Engineer: Our antibody Fv covers a mostly helical surface of the death-on-curing protein from Pseudomonadota, where hydrophobic side chains lie among charged ones.

The target: MSSWRWIRADLVYAVHEIQLARHGGLDGIRDKNAVESALARPEQLDAYGNPKPDTADLAAAYAYGFARNHGFSDGNKRTAWVIARVFLADNGLSLQFSEIDAIHTMESVANGSLEEKQLADWFRQRIV

The starting design, our first reference: VH: QVQLVQSGAEVKKPGASVKVSCKASGYTFTDYFIHWVRQAPGQGLEWVGWINPDLGNTFYAQKFRGRVTMTRDTSISTAYMELSRLRSDDTAVYYCARDLDSDDFLSMWLDPWGRGTLVTVSS VL: QAVLTQPPSVSGAPGQRVTISCTGSSSDLVFGLGAHWYQQLPGTAPKLLIYENNKRASGVPDRFSGSKSGTSASLAITGLQAEDEADYYCQSLLLLSALLVFGGGTQLTVL

The two are predicted to dock like this:
């Protein structure tokens, strides 16, 4: 049984609105099912995954899902990054990273050149 | 050197409007949000809202919605805050402050601050 | 609505260590990405002291430090000096409402 504090849908929508307000982009939900799928995958991974995922695996599942599933018209990459960070912080974990490295990593996720497992390793190396 | 230079003190009667200016220098004005924060005499800091000077979009604390308008003029690197239908409890020092547009995407810390503009509302 | 609660005042003698707490509601994801601290000397504008929990702004002495645990943040001042007498504010973003919020402020007196 998991004791993780999971990301809520209302938080995802709030974070997305802030990202659009700060950085611009097209407003709106393109595919609500894609948003719900990105929310559900980390919980499914925790419930059914073998081996059982660690927090790096779960953070990567959030970030990869939101960056790749295109549930919003714009801001998917930025929303993905923030949601993963909030998951870690809300579960008592800190992330150390360089700004440039994080940008390049999330760009690689969004364009398909970085796989979810590689993203999990990236988080695992930076959780403190 | 990064600076925010604010307009001078204002004295207004209840029901009037005030427009405070904040001129930025030492950085690219459109790269960072400008926040407005007020402080009534002897009181703490109260956030009013922000403006994205690149896009012109704004977000206001609910207490001020309908009375505050934040604008900017990018040609002179200046942000403005206008507060209408003034009341005596709007008497405060009004600060502008720069928010970093950082790649952590939600870090809203304020550096630097202007010196503040005292707005006094009295009959 | 989430509120950032600070003690109204703290005091210490020169050379001592003081801490100032800042506590938010746990249900609103307060301090999700960072707690920030400002110093306000009498009659002046606030000045950034600590950002993103524990990073010192330029020119801030290393006797100032910050930390965060859950919905609580702390500012520590060691080697207390008379010039540290000021008001101190914590600040964060409330993620669900997109509101920037300040704590009520703490008046530090150096005895």
């Amino acid at each position: 049984m998991s004791s993780w504090r999971w990301i809520r849908a209302d938080l995802v929508y709030a974070v997305h609105e802030i990202q659009l307000a700060r950085h611009g982009g097209l407003d709106g939900i393109r595919d609500k099912n894609a948003v719900e799928s990105a929310l559900a995958r980390p919980e499914q991974l925790d419930a059914y995954g073998n081996p059982k995922p660690d927090t790096a695996d779960l953070a990567a599942a959030y970030a990869y899902g939101f960056a790749r599933n295109h549930g919003f018209s714009d801001g998917n990459k930025r929303t993905a990054w923030v949601i993963a960070r909030v998951f870690l912080a809300d579960n008592g974990l800190s992330l150390q990273f360089s700004e440039i490295d994080a940008i390049h990593t999330m760009e690689s996720v969004a364009n398909g050149s970085l796989e979810e497992k590689q993203l999990a390793d990236w988080f695992r190396q930076r959780i403190v | 050197q990064v600076q925010l230079v604010q307009s001078g003190a204002e004295v207004k009667k209840p029901g009037a409007s005030v427009k405070v200016s904040c001129k930025a220098s030492g950085y690219t004005f459109t790269d960072y949000f400008i926040h407005w924060v007020r402080q009534a005499p002897g009181q703490g800091l109260e956030w009013v809202g922000w403006i994205n000077p690149d896009l012109g979009n704004t977000f206001y604390a609910q207490k001020f919605r309908g009375r505050v308008t934040m604008t900017r003029d990018t040609s002179i690197s200046t942000a403005y805050m206008e507060l209408s239908r003034l009341r005596s409890d709007d008497t405060a020092v009004y600060y502008c402050a720069r928010d970093l547009d950082s790649d952590d995407f939600l870090s809203m810390w304020l550096d630097p601050w202007g010196r503040g503009t005292l707005v006094t509302v009295s009959s | 609505q989430a509120v950032l609660t600070q003690p109204p005042s703290v005091s210490g003698a020169p050379g001592q260590r003081v801490t100032i707490s800042c506590t938010g509601s746990s249900s609103d994801l307060v301090f999700g990405l960072g707690a920030h601290w400002y110093q306000q000397l009498p009659g002046t504008a606030p000045k950034l002291l600590i950002y993103e929990n524990n990073k010192r702004a330029s020119g801030v002495p290393d006797r100032f430090s910050g930390s965060k645990s859950g919905t609580s943040a702390s500012l520590a001042i060691t080697g207390l000096q008379a010039e540290d007498e000021a008001d101190y504010y914590c600040q964060s973003l409330l993620l669900l409402s997109a509101l920037l919020v300040f704590g009520g402020g703490t008046q530090l007196t150096v005895l």

Analyst: Every structure and binding effect here is predicted rather than measured. Numbering runs sequentially along each chain. Antibody residues are marked heavy or light; all others are the target's.

Engineer: Heavy L106, in CDR-H3, rests against target I18 and V82. How does heavy L106D compare with the reference in affinity?

Analyst: It is predicted to fall far short. No reliable binding pose emerges, probably because burying a charge among hydrophobic residues is costly.

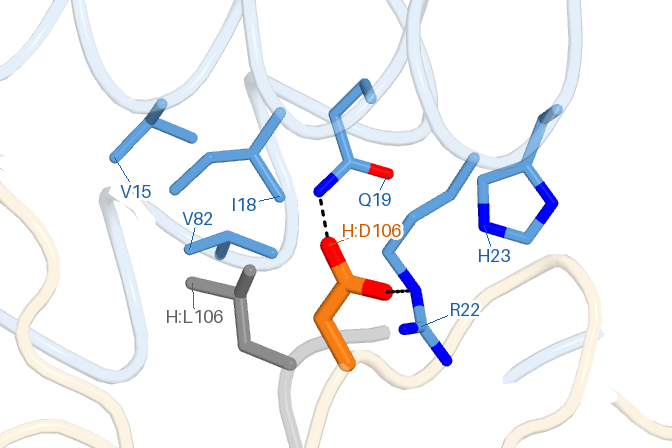
Heavy L106D, old side chain gray and new orange, with target residues including I18 and V82 in blue. Only one of the repeated predictions is pictured each time, with dashes for its possible hydrogen bonds; the discussion ignores those that don't recur across predictions.

Engineer: Heavy F33, in CDR-H1, lies against target R22. Is binding enhanced by heavy F33E?

Analyst: No, predicted binding is essentially unaltered. Glutamate forms a salt bridge with R22, apparently an even trade for the ring's packing.

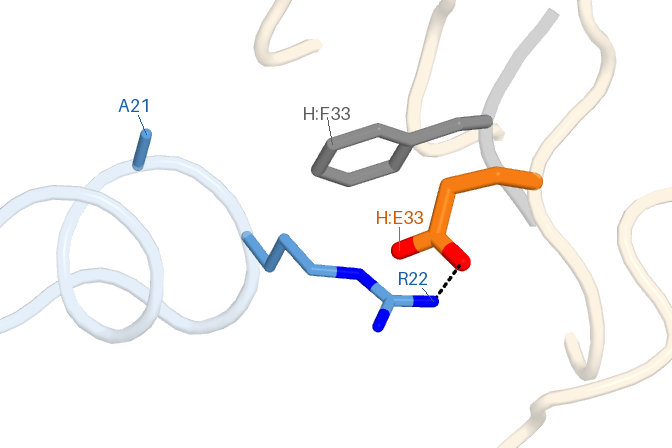
Heavy F33E with target A21 and R22.

Engineer: Heavy N57, in CDR-H2, hydrogen-bonds to the backbone of A21, and light A98, in CDR-L3, touches I18. Does heavy N57Y + light A98L weaken binding?

Analyst: Yes, in the prediction it does. Tyrosine replaces the hydrogen bond with packing against A21, while leucine reaches A14 and I18. The lost bond or added bulk could be responsible; neither mutation is isolated.

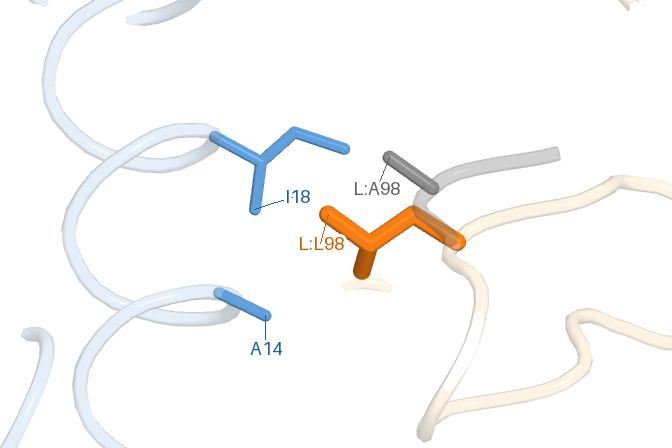
Light A98L with target A14 and I18.

Engineer: Heavy F105, in CDR-H3, contacts W81 and V82. Tell me whether heavy F105L gains or loses affinity.

Analyst: Neither; computed affinity is about the same. Leucine settles against R85 instead, which may offset the lost contacts.

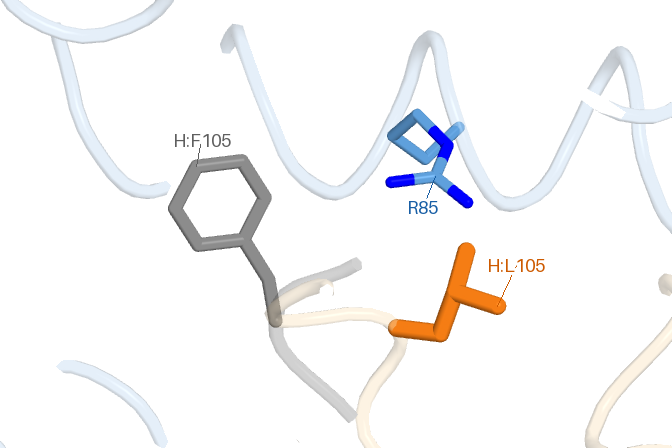
Heavy F105L with target R85, the old binder laid onto the new pose.

Engineer: Heavy L106G removes the side chain touching I18 and V82. What is the expected outcome?

Analyst: Likely impaired relative to the reference. Glycine only grazes R22. Elsewhere, light E52 gains a salt bridge with R85, and heavy D103 stops packing against target E99. Losing leucine's hydrophobic packing probably dominates.

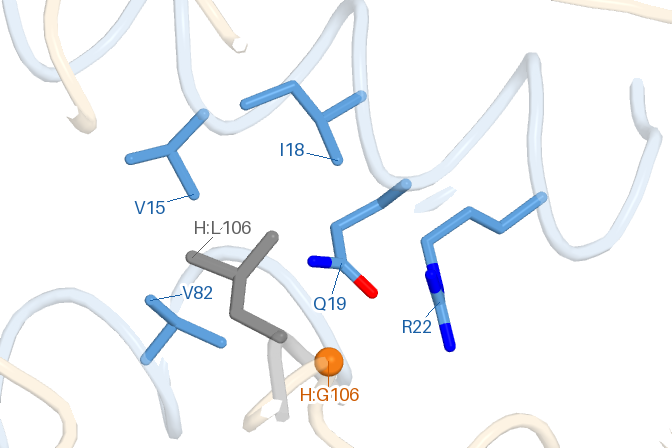
Heavy L106G with target I18, R22 and V82.

Engineer: Light L95, in CDR-L3, sits against L11 and V86. Would light L95G outcompete the reference?

Analyst: No, it is predicted to lose by a wide margin. No dependable pose is found, so I can only infer that this leucine is a hydrophobic anchor, and that glycine may also loosen the loop.

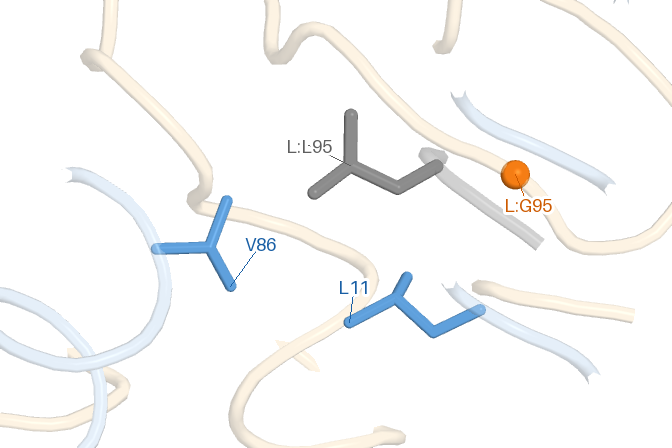
Light L95G laid onto the earlier design's pose, with target L11 and V86.

Engineer: Heavy F33S replaces the ring beside R22 with a small polar group. How does that design compare?

Analyst: It closely matches the reference in predicted affinity. Serine hardly reaches R22. With glutamate also tolerated, this position seems to contribute little.

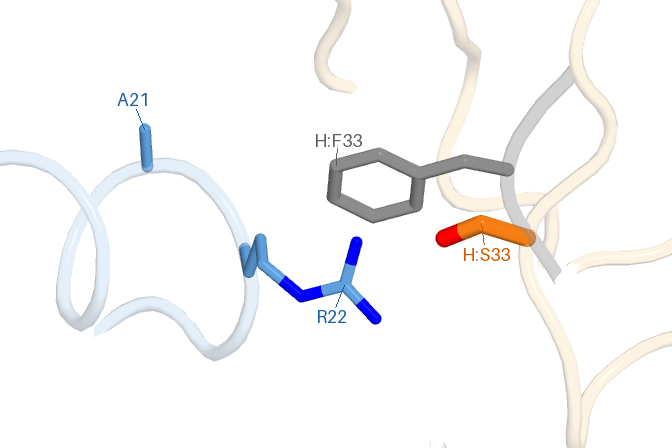
Heavy F33S with target A21 and R22.

Engineer: Heavy W50, in CDR-H2, leans on A21. Is binding enhanced by heavy W50V?

Analyst: No, modelled binding is diminished. Valine merely brushes R22 and is probably too short to cover A21. Light E52 pairs with R85 and heavy D103 leaves target E99, but these shifts evidently do not compensate.

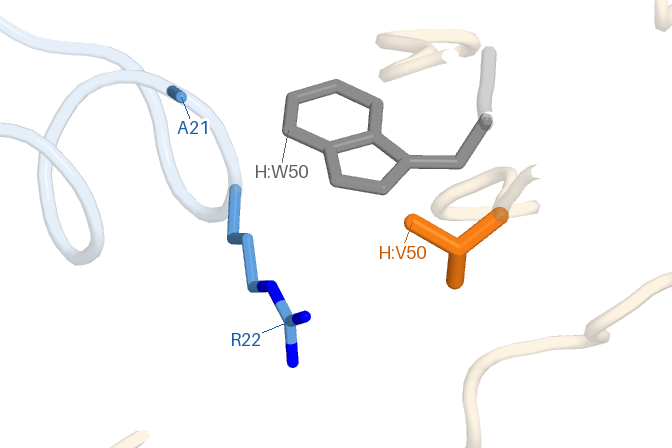
Heavy W50V with target A21 and R22.

Engineer: Heavy L106I puts an isomer where leucine meets I18 and V82. Does it weaken binding?

Analyst: Yes, it is predicted to. Isoleucine keeps V82 but loses I18. Taken with aspartate and glycine, this suggests that the site needs leucine's shape as well as its hydrophobicity.

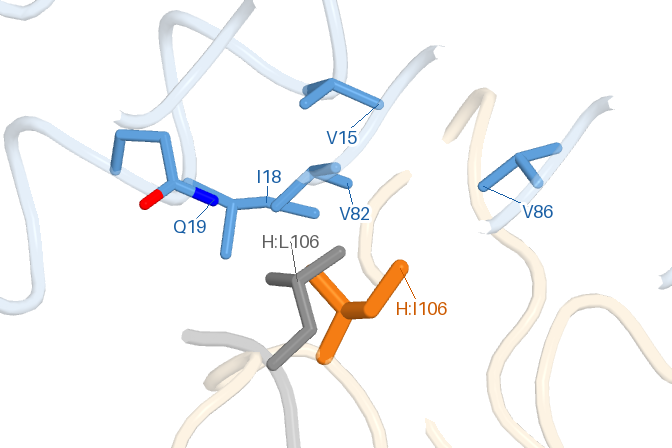
Heavy L106I with target I18 and V82.

Engineer: Heavy D103, in CDR-H3, touches the like-charged target E99, while light L93, in CDR-L3, has no steady target contact. Does heavy D103W + light L93F gain or lose affinity?

Analyst: It gains predicted affinity and becomes the reference. Tryptophan spreads across target R78, W81, E99, A102, I103 and M106, and phenylalanine reaches I18. Heavy D104 adds a hydrogen bond to W81, and light E52 a salt bridge with R85. Relieved repulsion and broader packing plausibly help, though the credit cannot be divided between the mutations.

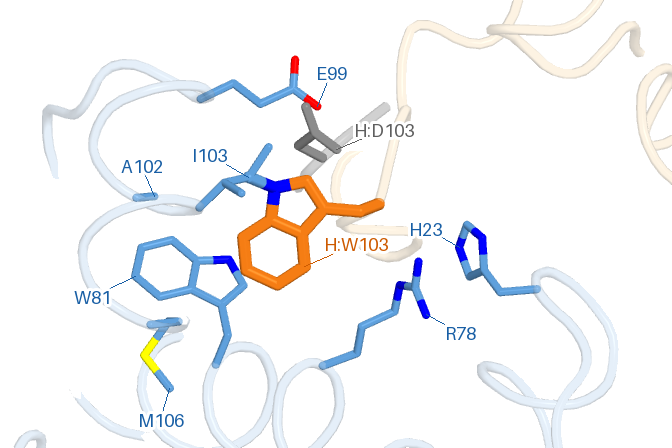
Heavy D103W with target R78, W81, E99, I103 and M106.

Engineer: Heavy D104, in CDR-H3, now touches and hydrogen-bonds to W81 and forms a salt bridge with R85. Report the expected outcome of heavy D104G.

Analyst: Likely greatly improved, making this the new reference. The glycine backbone hydrogen-bonds to Q19. Heavy W103 gains K77 and loses target E99, heavy F105 reaches target F97 and E99, and light E52 loses its salt bridge. Glycine's flexibility may let the loop seat better, outweighing the polar contacts given up.

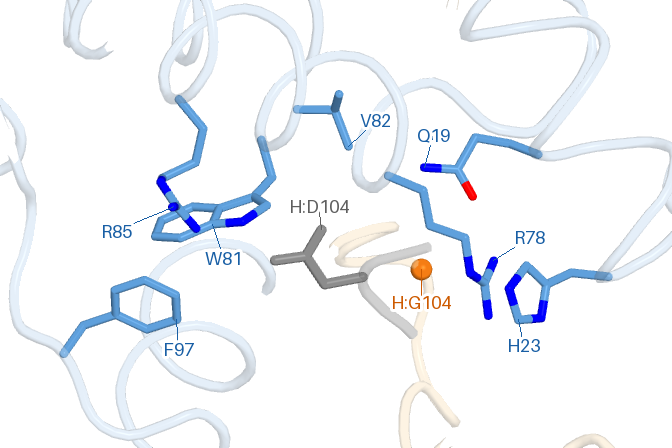
Heavy D104G with target Q19, W81 and R85.

Engineer: Light G32, in CDR-L1, scarcely contacts A89. Would light G32I outcompete the reference?

Analyst: Yes, it is predicted to, and it takes over as the reference. Isoleucine lies against V86, A89 and D90, probably covering surface that glycine leaves open.

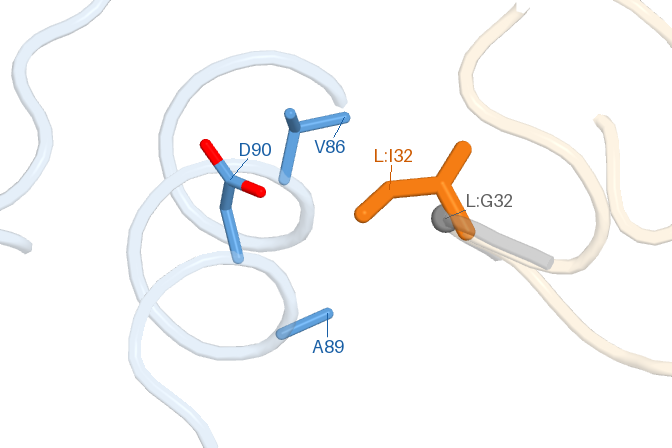
Light G32I with target V86, A89 and D90.

Engineer: Light L96, in CDR-L3, touches L11. How does light L96F compare?

Analyst: Its computed affinity closely matches the reference. The ring contacts D10 and L11, while light E52 comes near the like-charged target E99. The extra bulk seems to bring no net benefit.

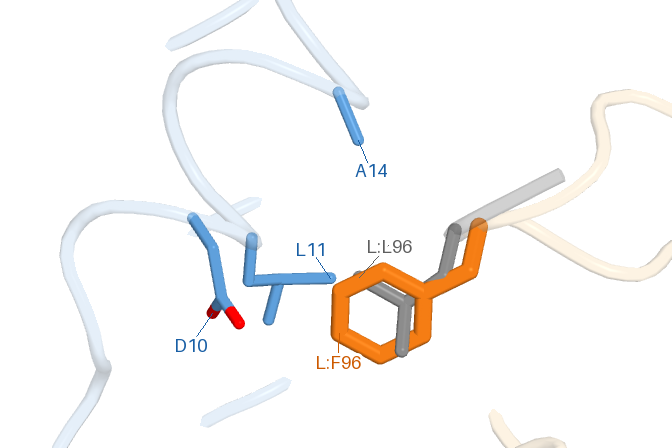
Light L96F with target D10, L11 and A14.

Engineer: Heavy W103 contacts target K77, R78, W81, I103 and M106, and its backbone hydrogen-bonds to H23 and R78. Is binding enhanced by heavy W103L?

Analyst: No, predicted binding is diminished. Leucine retains only target I103, although light L33 picks up V86. Tryptophan's broad ring appears to matter in its own right.

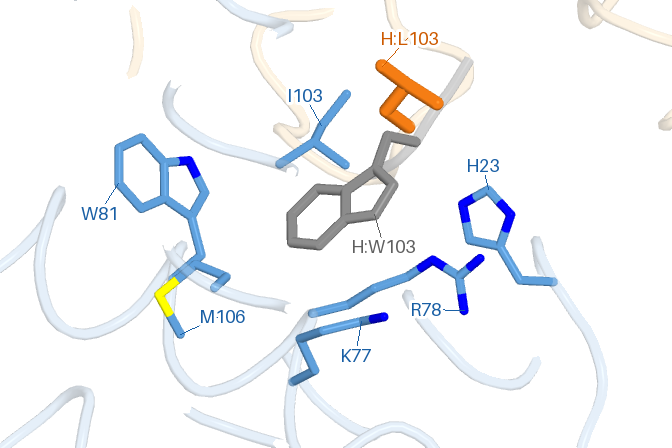
Heavy W103L with target K77, R78, W81, I103 and M106.

Engineer: Heavy N57 now hydrogen-bonds to the backbones of A21 and R22. Does heavy N57R weaken binding?

Analyst: No, modelled binding looks unaffected. Arginine bonds to the backbones of L20 and A21 and rests against A21 and G24, apparently an equivalent arrangement.

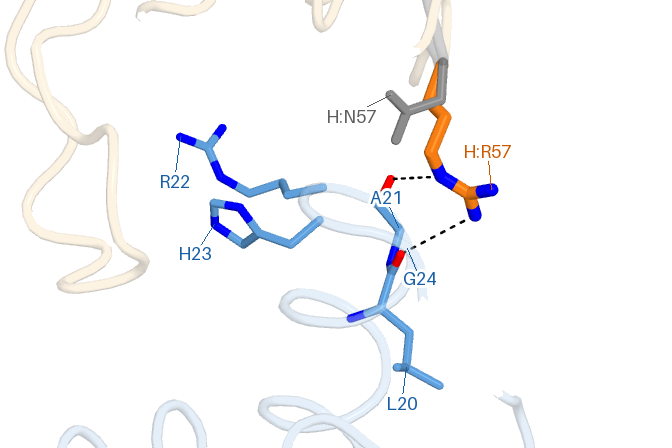
Heavy N57R with target L20, A21, R22 and G24.

Engineer: Which design ranks best overall?

Analyst: The one carrying heavy D103W + heavy D104G + light G32I + light L93F, predicted to bind far better than the start, with a confidently modelled interface.

Its sequence: VH: QVQLVQSGAEVKKPGASVKVSCKASGYTFTDYFIHWVRQAPGQGLEWVGWINPDLGNTFYAQKFRGRVTMTRDTSISTAYMELSRLRSDDTAVYYCARDLDSWGFLSMWLDPWGRGTLVTVSS VL: QAVLTQPPSVSGAPGQRVTISCTGSSSDLVFILGAHWYQQLPGTAPKLLIYENNKRASGVPDRFSGSKSGTSASLAITGLQAEDEADYYCQSFLLLSALLVFGGGTQLTVL

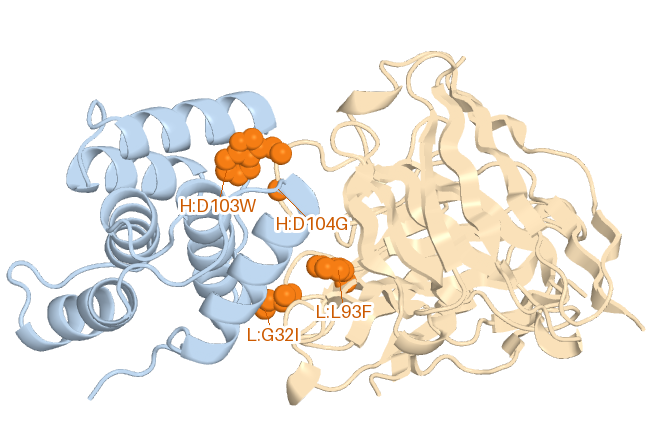
The final complex, target pale blue and binder pale orange, with side chains that differ from the start as orange spheres.

Engineer: What does this target want from a binder?

Analyst: The predictions favor well-fitted hydrophobic packing against its helices. In CDR-H3, that means tryptophan at heavy 103 over R78 and W81, glycine at heavy 104 beside Q19, and leucine at heavy 106 against I18 and V82. They also favor leucine at light 95 on L11 and isoleucine at light 32 on V86 and A89. Light F93 reaches I18, but its separate value is unknown.

Around A21 and R22, they favor a large aromatic at heavy 50 and probably a hydrogen-bond donor to the target backbone at heavy 57. Heavy D99 and heavy D101 form salt bridges with R22, though neither is varied. Heavy 33, heavy 105 and light 96 tolerate the substitutions tried.

The predictions argue against shrinking heavy W50, heavy W103 or light L95, against charging, removing or rebranching the heavy L106 side chain, and against combining heavy N57Y + light A98L.